The starting design is a nanobody that sits across the strands and neighbouring loops of the PRC barrel domain of ribosome maturation factor RimM from Heliobacterium modesticaldum. All structures and outcomes here are computed predictions, untested by experiment.

Target: PDSYYHFQLEGLSVFTEAGERLGQIEEILETGSNDVYVVRQASPPGEVLIPALKSVVLKVDLAAGTMTVRLPDGL

Starting design: QVQLQESGGGLVQPGGSLRLSCAASGFISEYSVLSWVRQAPGEGREWVSSIILLVGLTYYADSVKGRFTIARDNVKNTLYLLMDSLKSDDTAVYYCARSHMMRMTEFDSWGQGTQVTVSS

A model of the two together, with the target as the first chain:
């Protein structure tokens, strides 16, 4: 299914389509529409905020503990 | 394309206050991050503060926590940096910049900068 409880998503490793690791989901911020996943890693230090849009979150694999996302084209 | 224009810089004594403004024109996506970045003479750029537009979260460099406040007026499409308790180390050109929340350190739009000078 397309919806998940927050406890299912916390701790997942987040990767881009190209296979680059962005970190793990450490926090989920609720909005009025789409949640925002706060993805952090310690080495190298980094933080990425992922809006939970179908165009962005391509795959969630709970068995593997991963989430695959599409970064926006161009800026 | 968003266009950014800073203002409000000037000369101030240590301990003083200033408010910087960054007027944005053009389209700003709700997935944008607006940031203040400064550059002191002879130094690289130093990130100061950011606000994540979608969720309203604010972030500050340790060097400015408790002294600076980032704020946005959604109606006027204007970003502010309220600077209190200014020190000589705060002397720099201050830029506002825009990035996407998924690529927060990759700034794609910059203002021209406004000079802040804290005289000793």
């Amino acid at each position: 299914p397309d919806s998940y409880y927050h406890f299912q998503l916390e701790g997942l490793s987040v990767f881009t389509e190209a296979g680059e690791r962005l970190g793990q989901i450490e926090e989920i911020l609720e909005t009025g529409s789409n949640d925002v996943y706060v993805v952090r890693q310690a080495s190298p230090p980094g933080e990425v905020l992922i809006p939970a849009l179908k165009s962005v979150v391509l795959k969630v694999d709970l068995a593997a503990g991963t989430m695959t996302v599409r970064l926006p084209d161009g800026l | 394309q968003v266009q950014l224009q800073e203002s409000g810089g000037g000369l101030v004594q240590p301990g003083g206050s200033l408010r910087l403004s960054c007027a944005a024109s053009g389209f700003i996506s709700e997935y944008s991050v607006l940031s203040w970045v400064r550059q002191a003479p002879g130094e690289g750029r130093e990130w100061v503060s950011s606000i994540i537009l979608l969720v309203g979260l604010t972030y500050y460099a340790d060097s400015v926590k408790g002294r600076f406040t980032i704020a946005r007026d959604n109606v006027k499409n204007t970003l502010y940096l309220l600077m209190d308790s200014l020190k000589s180390d705060d002397t720099a050109v201050y830029y506002c910049a825009r990035s996407h929340m998924m690529r927060m350190t990759e700034f794609d739009s910059w203002g021209q900068g406004t000079q802040v000078t804290v005289s000793s």

Numbering runs sequentially along each chain, without an antibody scheme. The binder's CDR3 loop lays residues 100 to 104 on a hydrophobic surface that includes target Leu49, Pro51, Leu71 and Pro72. From CDR2, Ile52, Leu54 and Val55 cover target Leu49, Val36 and Leu29, while Tyr59 hydrogen-bonds to target Glu47. Tyr31 of CDR1 rests on target Pro51 and Leu53.

## Valine at 101

The Met101→Val candidate looks like a step backward in predicted binding. Methionine lies against target Val36, Leu49 and Pro51, and its backbone hydrogen-bonds to that of Leu49. The shorter valine may be unable to span this patch, and the binder has no reliable placement.

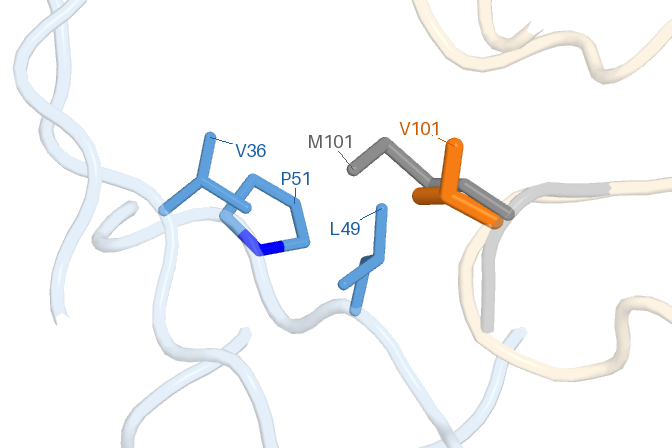
Met101→Val, with the old side chain gray, the new one orange, and target Val36, Leu49 and Pro51 blue. Each close-up shows one of several predicted models, with close polar atoms joined by dashes; a bond that most other predictions lack is treated as absent in the text.

## Phenylalanine at 54

Modelling Leu54→Phe suggests essentially unchanged binding. The ring keeps leucine's contact with target Val36 and also reaches Pro51. Elsewhere, binder Tyr59 loses its hydrogen bond and binder Arg103 leaves target Leu71, which may cancel the gain. The starting design remains the current lead.

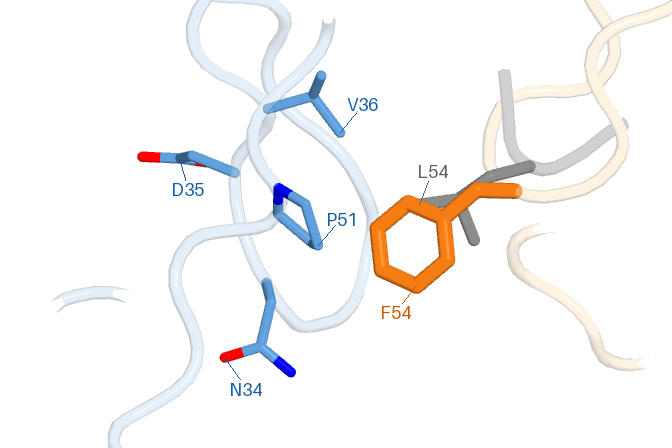
Leu54→Phe beside target Val36 and Pro51.

## Leucine at 102

In the computed complex, the Met102→Leu variant binds less favorably than the current lead. Methionine nestles among target Ile50, Pro51, Val56, Leu71 and Pro72, whereas leucine leaves the pose uncertain. Both are hydrophobic, so shape probably matters here.

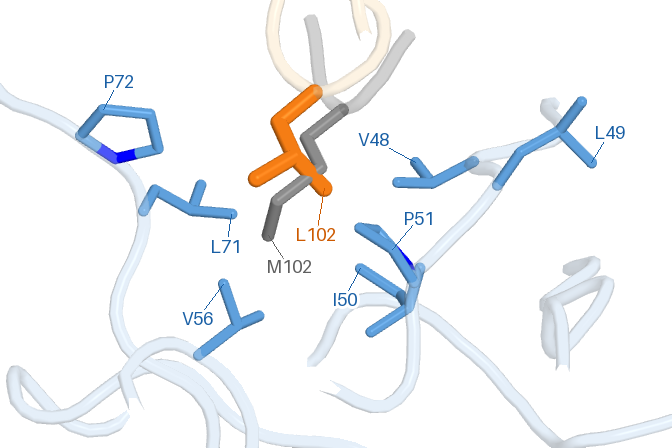
Met102→Leu with target Ile50, Pro51, Val56, Leu71 and Pro72.

## Tryptophan at 101

Met101→Trp is a predicted setback. No dependable arrangement replaces methionine's fit against target Val36, Leu49 and Pro51. Since a smaller side chain also fares worse, the site seems to need a particular shape more than bulk.

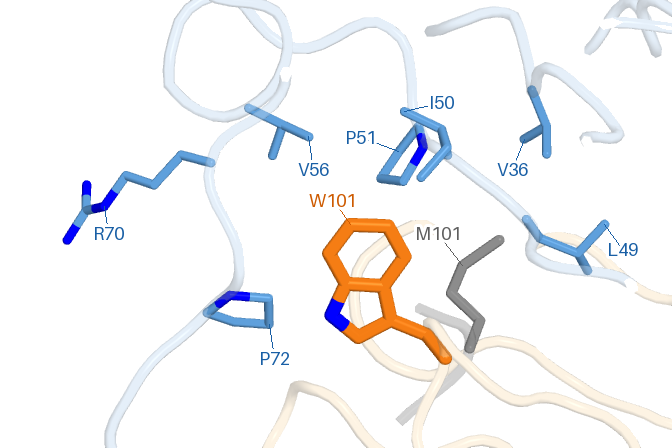
Met101→Trp near target Val36, Leu49, Ile50 and Pro51.

## Leucine at 104

Calculations on Met104→Leu point to much the same binding. Leucine retains the contact with target Leu49 and adds Glu47. The pose shifts, bringing binder Leu54 onto target Pro51 and binder Val55 onto target Thr31, but binder Tyr59 loses its hydrogen bond and Arg103 its packing. The trade appears even, and methionine stays.

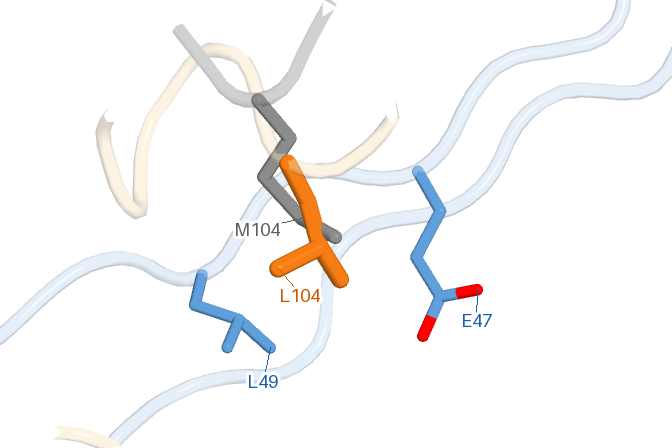
Met104→Leu beside target Glu47 and Leu49.

## Tyrosine at 55

As modelled, the Val55→Tyr candidate binds less well than the current lead. Valine sits against target Leu29 and Val36. The much larger tyrosine may crowd these strand residues, though its placement is too uncertain to tell.

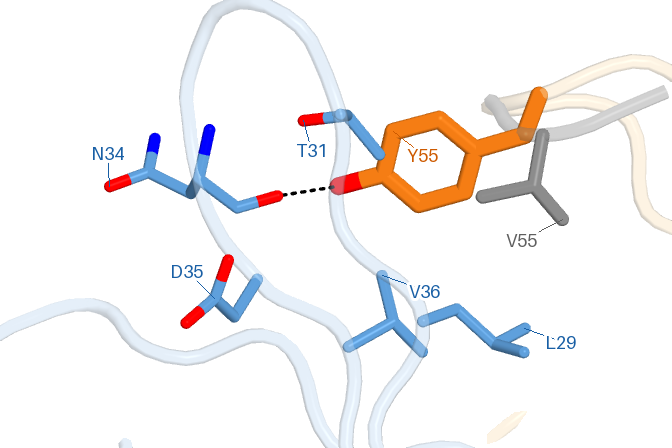
Val55→Tyr with target Leu29, Thr31 and Val36.

## Asparagine at 55

Val55→Asn looks like a loss in predicted affinity. No convincing pose emerges, plausibly because a polar amide is a poor partner for target Leu29 and Val36, the hydrocarbon side chains that valine covers.

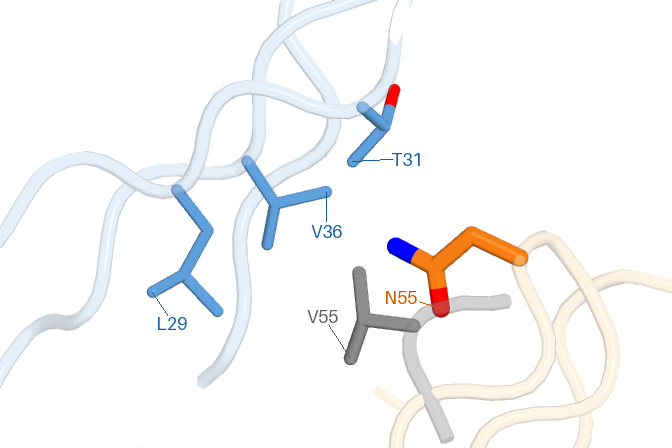
Val55→Asn with target Leu29, Thr31 and Val36.

## Isoleucine at 101

Modelling Met101→Ile suggests poorer binding. Isoleucine preserves hydrophobicity and approximate size, yet the contacts with target Val36, Leu49 and Pro51 can no longer be assigned. Taken with valine and tryptophan, this implies a preference for methionine's slender, flexible chain.

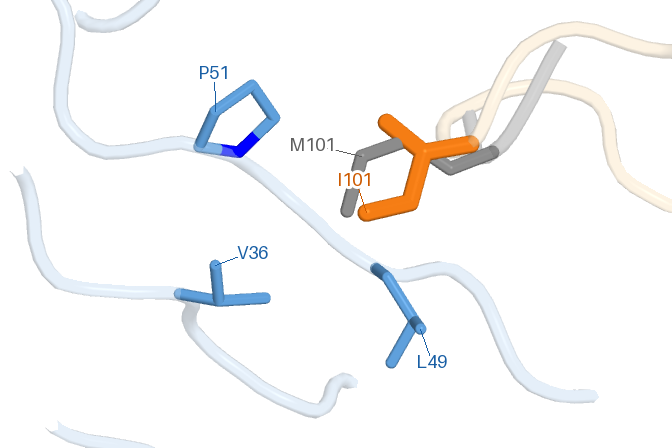
Met101→Ile beside target Val36, Leu49 and Pro51.

## Asparagine at 59

In the computed complex, Tyr59→Asn binds about as favorably as the current lead. The hydrogen bond to target Glu47 disappears, asparagine finds no lasting partner, and binder Arg103 leaves target Leu71. That hydrogen bond therefore seems to contribute little here. The substitution is not carried forward.

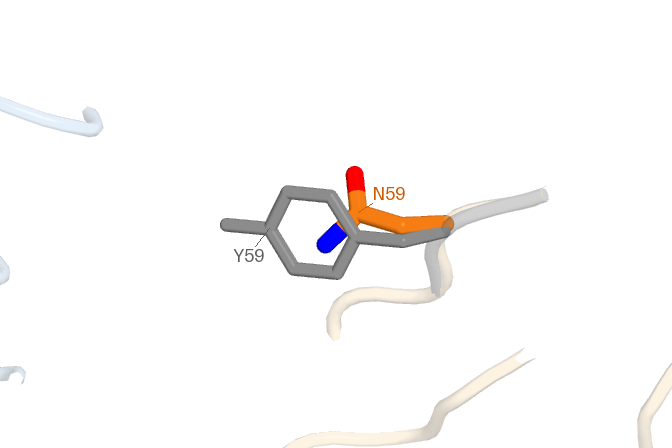
Tyr59→Asn, with the old binder laid onto the new pose and no target residue near enough to draw.

## Methionine at 55

Val55→Met is predicted to be a step backward. Valine's contacts with target Leu29 and Val36 give way to an ill-defined pose. Aromatic, polar and long flexible replacements all fare worse, suggesting that this spot suits a compact hydrophobic group.

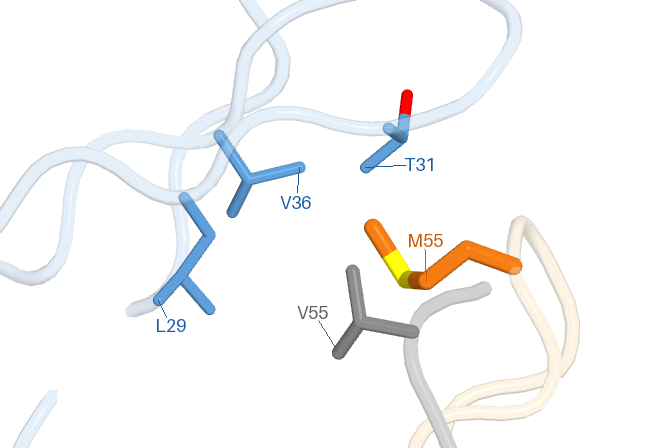
Val55→Met near target Leu29, Thr31 and Val36.

## Arginine at 57

Calculations on Leu57→Arg indicate better binding. In CDR2, leucine only grazes target Leu29, whereas arginine forms a salt bridge with target Glu27. Its length and positive charge apparently let it use an acidic group beside the hydrophobic patch. This candidate becomes the current lead.

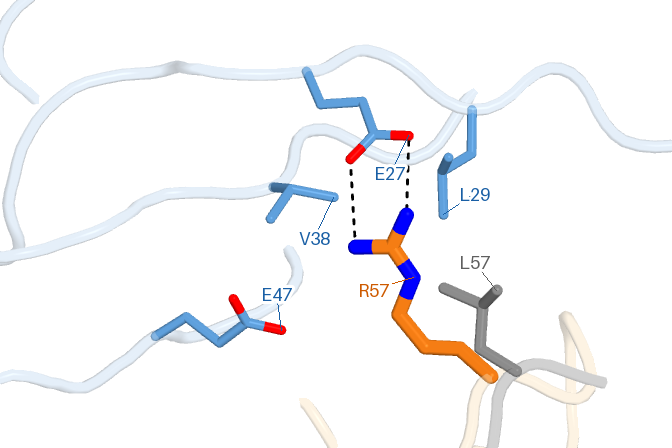
Leu57→Arg with target Glu27, Leu29, Val38 and Glu47.

## Glutamine at 102

As modelled, the Met102→Gln variant binds far less favorably than the current lead. Methionine's seat among target Ile50, Pro51, Val56, Leu71 and Pro72 is replaced by no trustworthy pose. Glutamine has similar reach but is polar, so this result and leucine's suggest that both shape and hydrophobicity count.

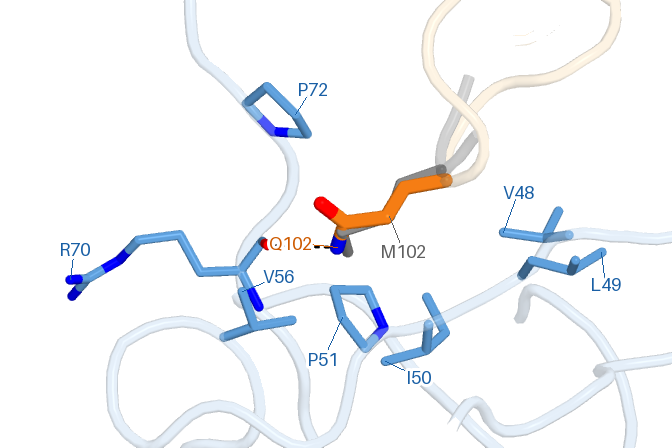
Met102→Gln near target Ile50, Pro51, Val56 and Pro72.

## Proline at 104

Met104→Pro looks like a wash in predicted binding. In the current lead, methionine merely brushes target Glu47 and Leu49, while proline settles against Val48. Binder Arg103 gains a salt bridge to target Glu20, but binder Met101 loses target Val36. These changes may offset each other, and proline is not kept.

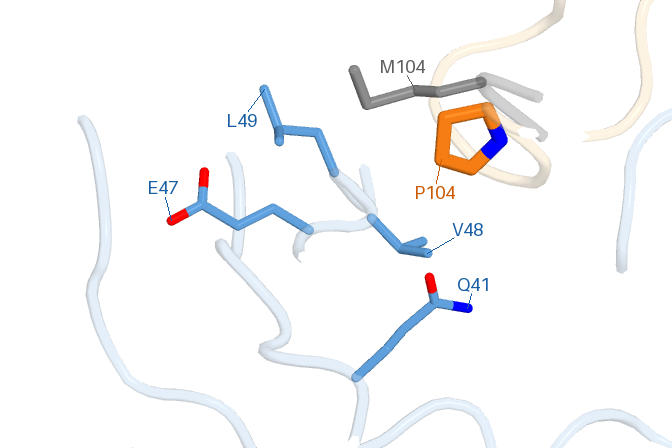
Met104→Pro with target Gln41, Glu47, Val48 and Leu49.

## Glutamine at 57

Modelling Arg57→Gln suggests much poorer binding. Shorter and neutral, glutamine cannot reproduce the salt bridge to target Glu27, and the binder's position becomes doubtful. Polarity alone seems insufficient, and arginine's advantage over both glutamine and leucine probably lies in charge and reach.

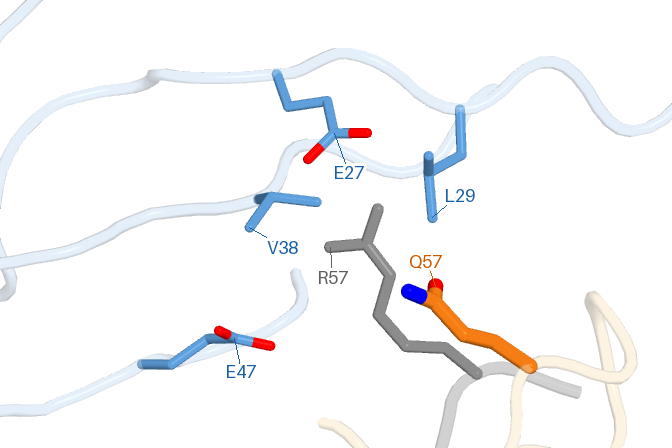
Arg57→Gln with target Glu27, Leu29, Val38 and Glu47.

## Valine at 52

In the computed complex, Ile52→Val binds more favorably than the current lead. Valine keeps the contact with target Leu49 despite having one carbon fewer. Binder Val55 regains target Val36, a contact absent from the Arg57 lead, and binder Arg103 meets target Leu75. The smaller side chain may let the loops settle better. This candidate, which retains Arg57, takes over as the current lead.

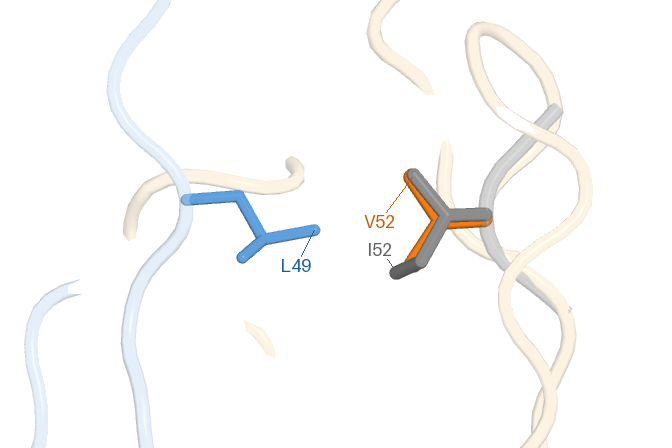
Ile52→Val beside target Leu49.

## Isoleucine at 100

His100→Ile makes little predicted difference. Histidine touches target Pro72 and Leu75, and isoleucine touches Pro72 and Gly74. Binder Ser29 gains a hydrogen bond to the backbone of target Leu75. Binder Tyr31 gains one to target Asn34 and also meets Leu75, which binder Arg103 releases. The contacts do not explain why these additions bring no benefit, and histidine stays.

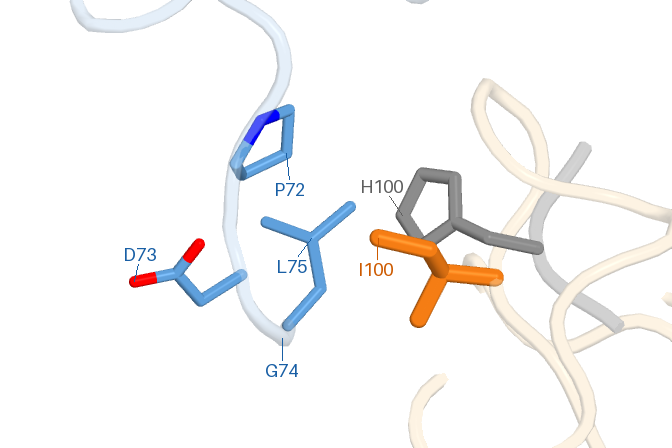
His100→Ile with target Pro72, Asp73, Gly74 and Leu75.

## Leucine at 105

Calculations on Thr105→Leu point to much better binding. Threonine, in CDR3, has no persistent target contact, whereas leucine lies against the target's loop residues Pro44 and Pro45. Binder framework residue Trp47 joins it on both prolines and binder Tyr59 reaches Pro45, although binder Val55 loses target Val36. Proline rings offer nonpolar surface, so the gain plausibly comes from this added hydrophobic cluster. The substitution is kept.

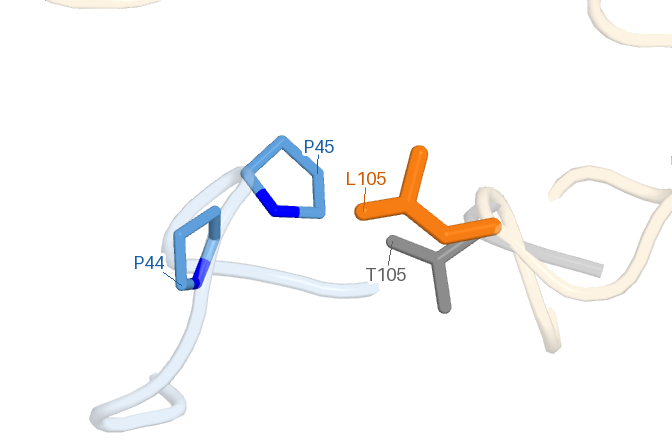
Thr105→Leu beside target Pro44 and Pro45.

## The resulting design

The best design overall carries Ile52→Val + Leu57→Arg + Thr105→Leu. Its interface is confidently modelled, and it is predicted to bind far better than the start.

Final design: QVQLQESGGGLVQPGGSLRLSCAASGFISEYSVLSWVRQAPGEGREWVSSIVLLVGRTYYADSVKGRFTIARDNVKNTLYLLMDSLKSDDTAVYYCARSHMMRMLEFDSWGQGTQVTVSS

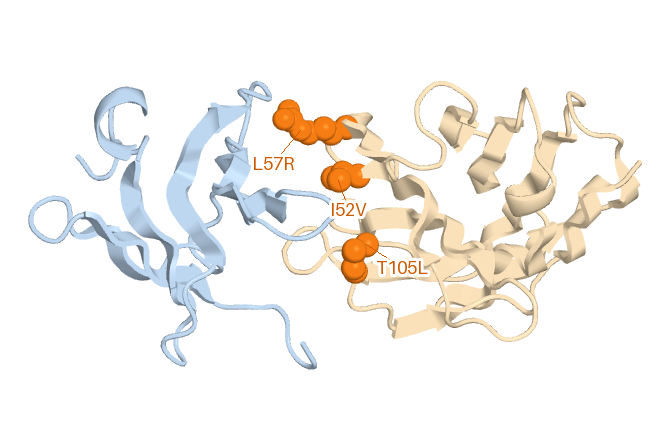
The whole final complex, with the target pale blue, the binder pale orange and the side chains that differ from the start as orange spheres.

## What the target wants

The predictions favor a hydrophobic centre built on two binder methionines. Met101 spans target Val36, Leu49 and Pro51 while pairing with the backbone of Leu49, and Met102 sits among target Ile50, Pro51, Val56, Val69, Leu71 and Pro72. Beside them, compact valines suit binder positions 52 and 55, facing target Leu49 and Leu29 respectively.

Around that centre, they favor a long, positively charged side chain at binder position 57, where arginine finally bridges both target Glu27 and Glu47, and a hydrophobic leucine at 105 to cover target Pro44 and Pro45. Binder positions 54, 59, 100 and 104 tolerate the substitutions tried without clear gain, even when new contacts appear.

The predictions argue against branched or bulky replacements for binder Met101, branched or polar ones for Met102, larger or polar ones for Val55, and removal of the charge at Arg57.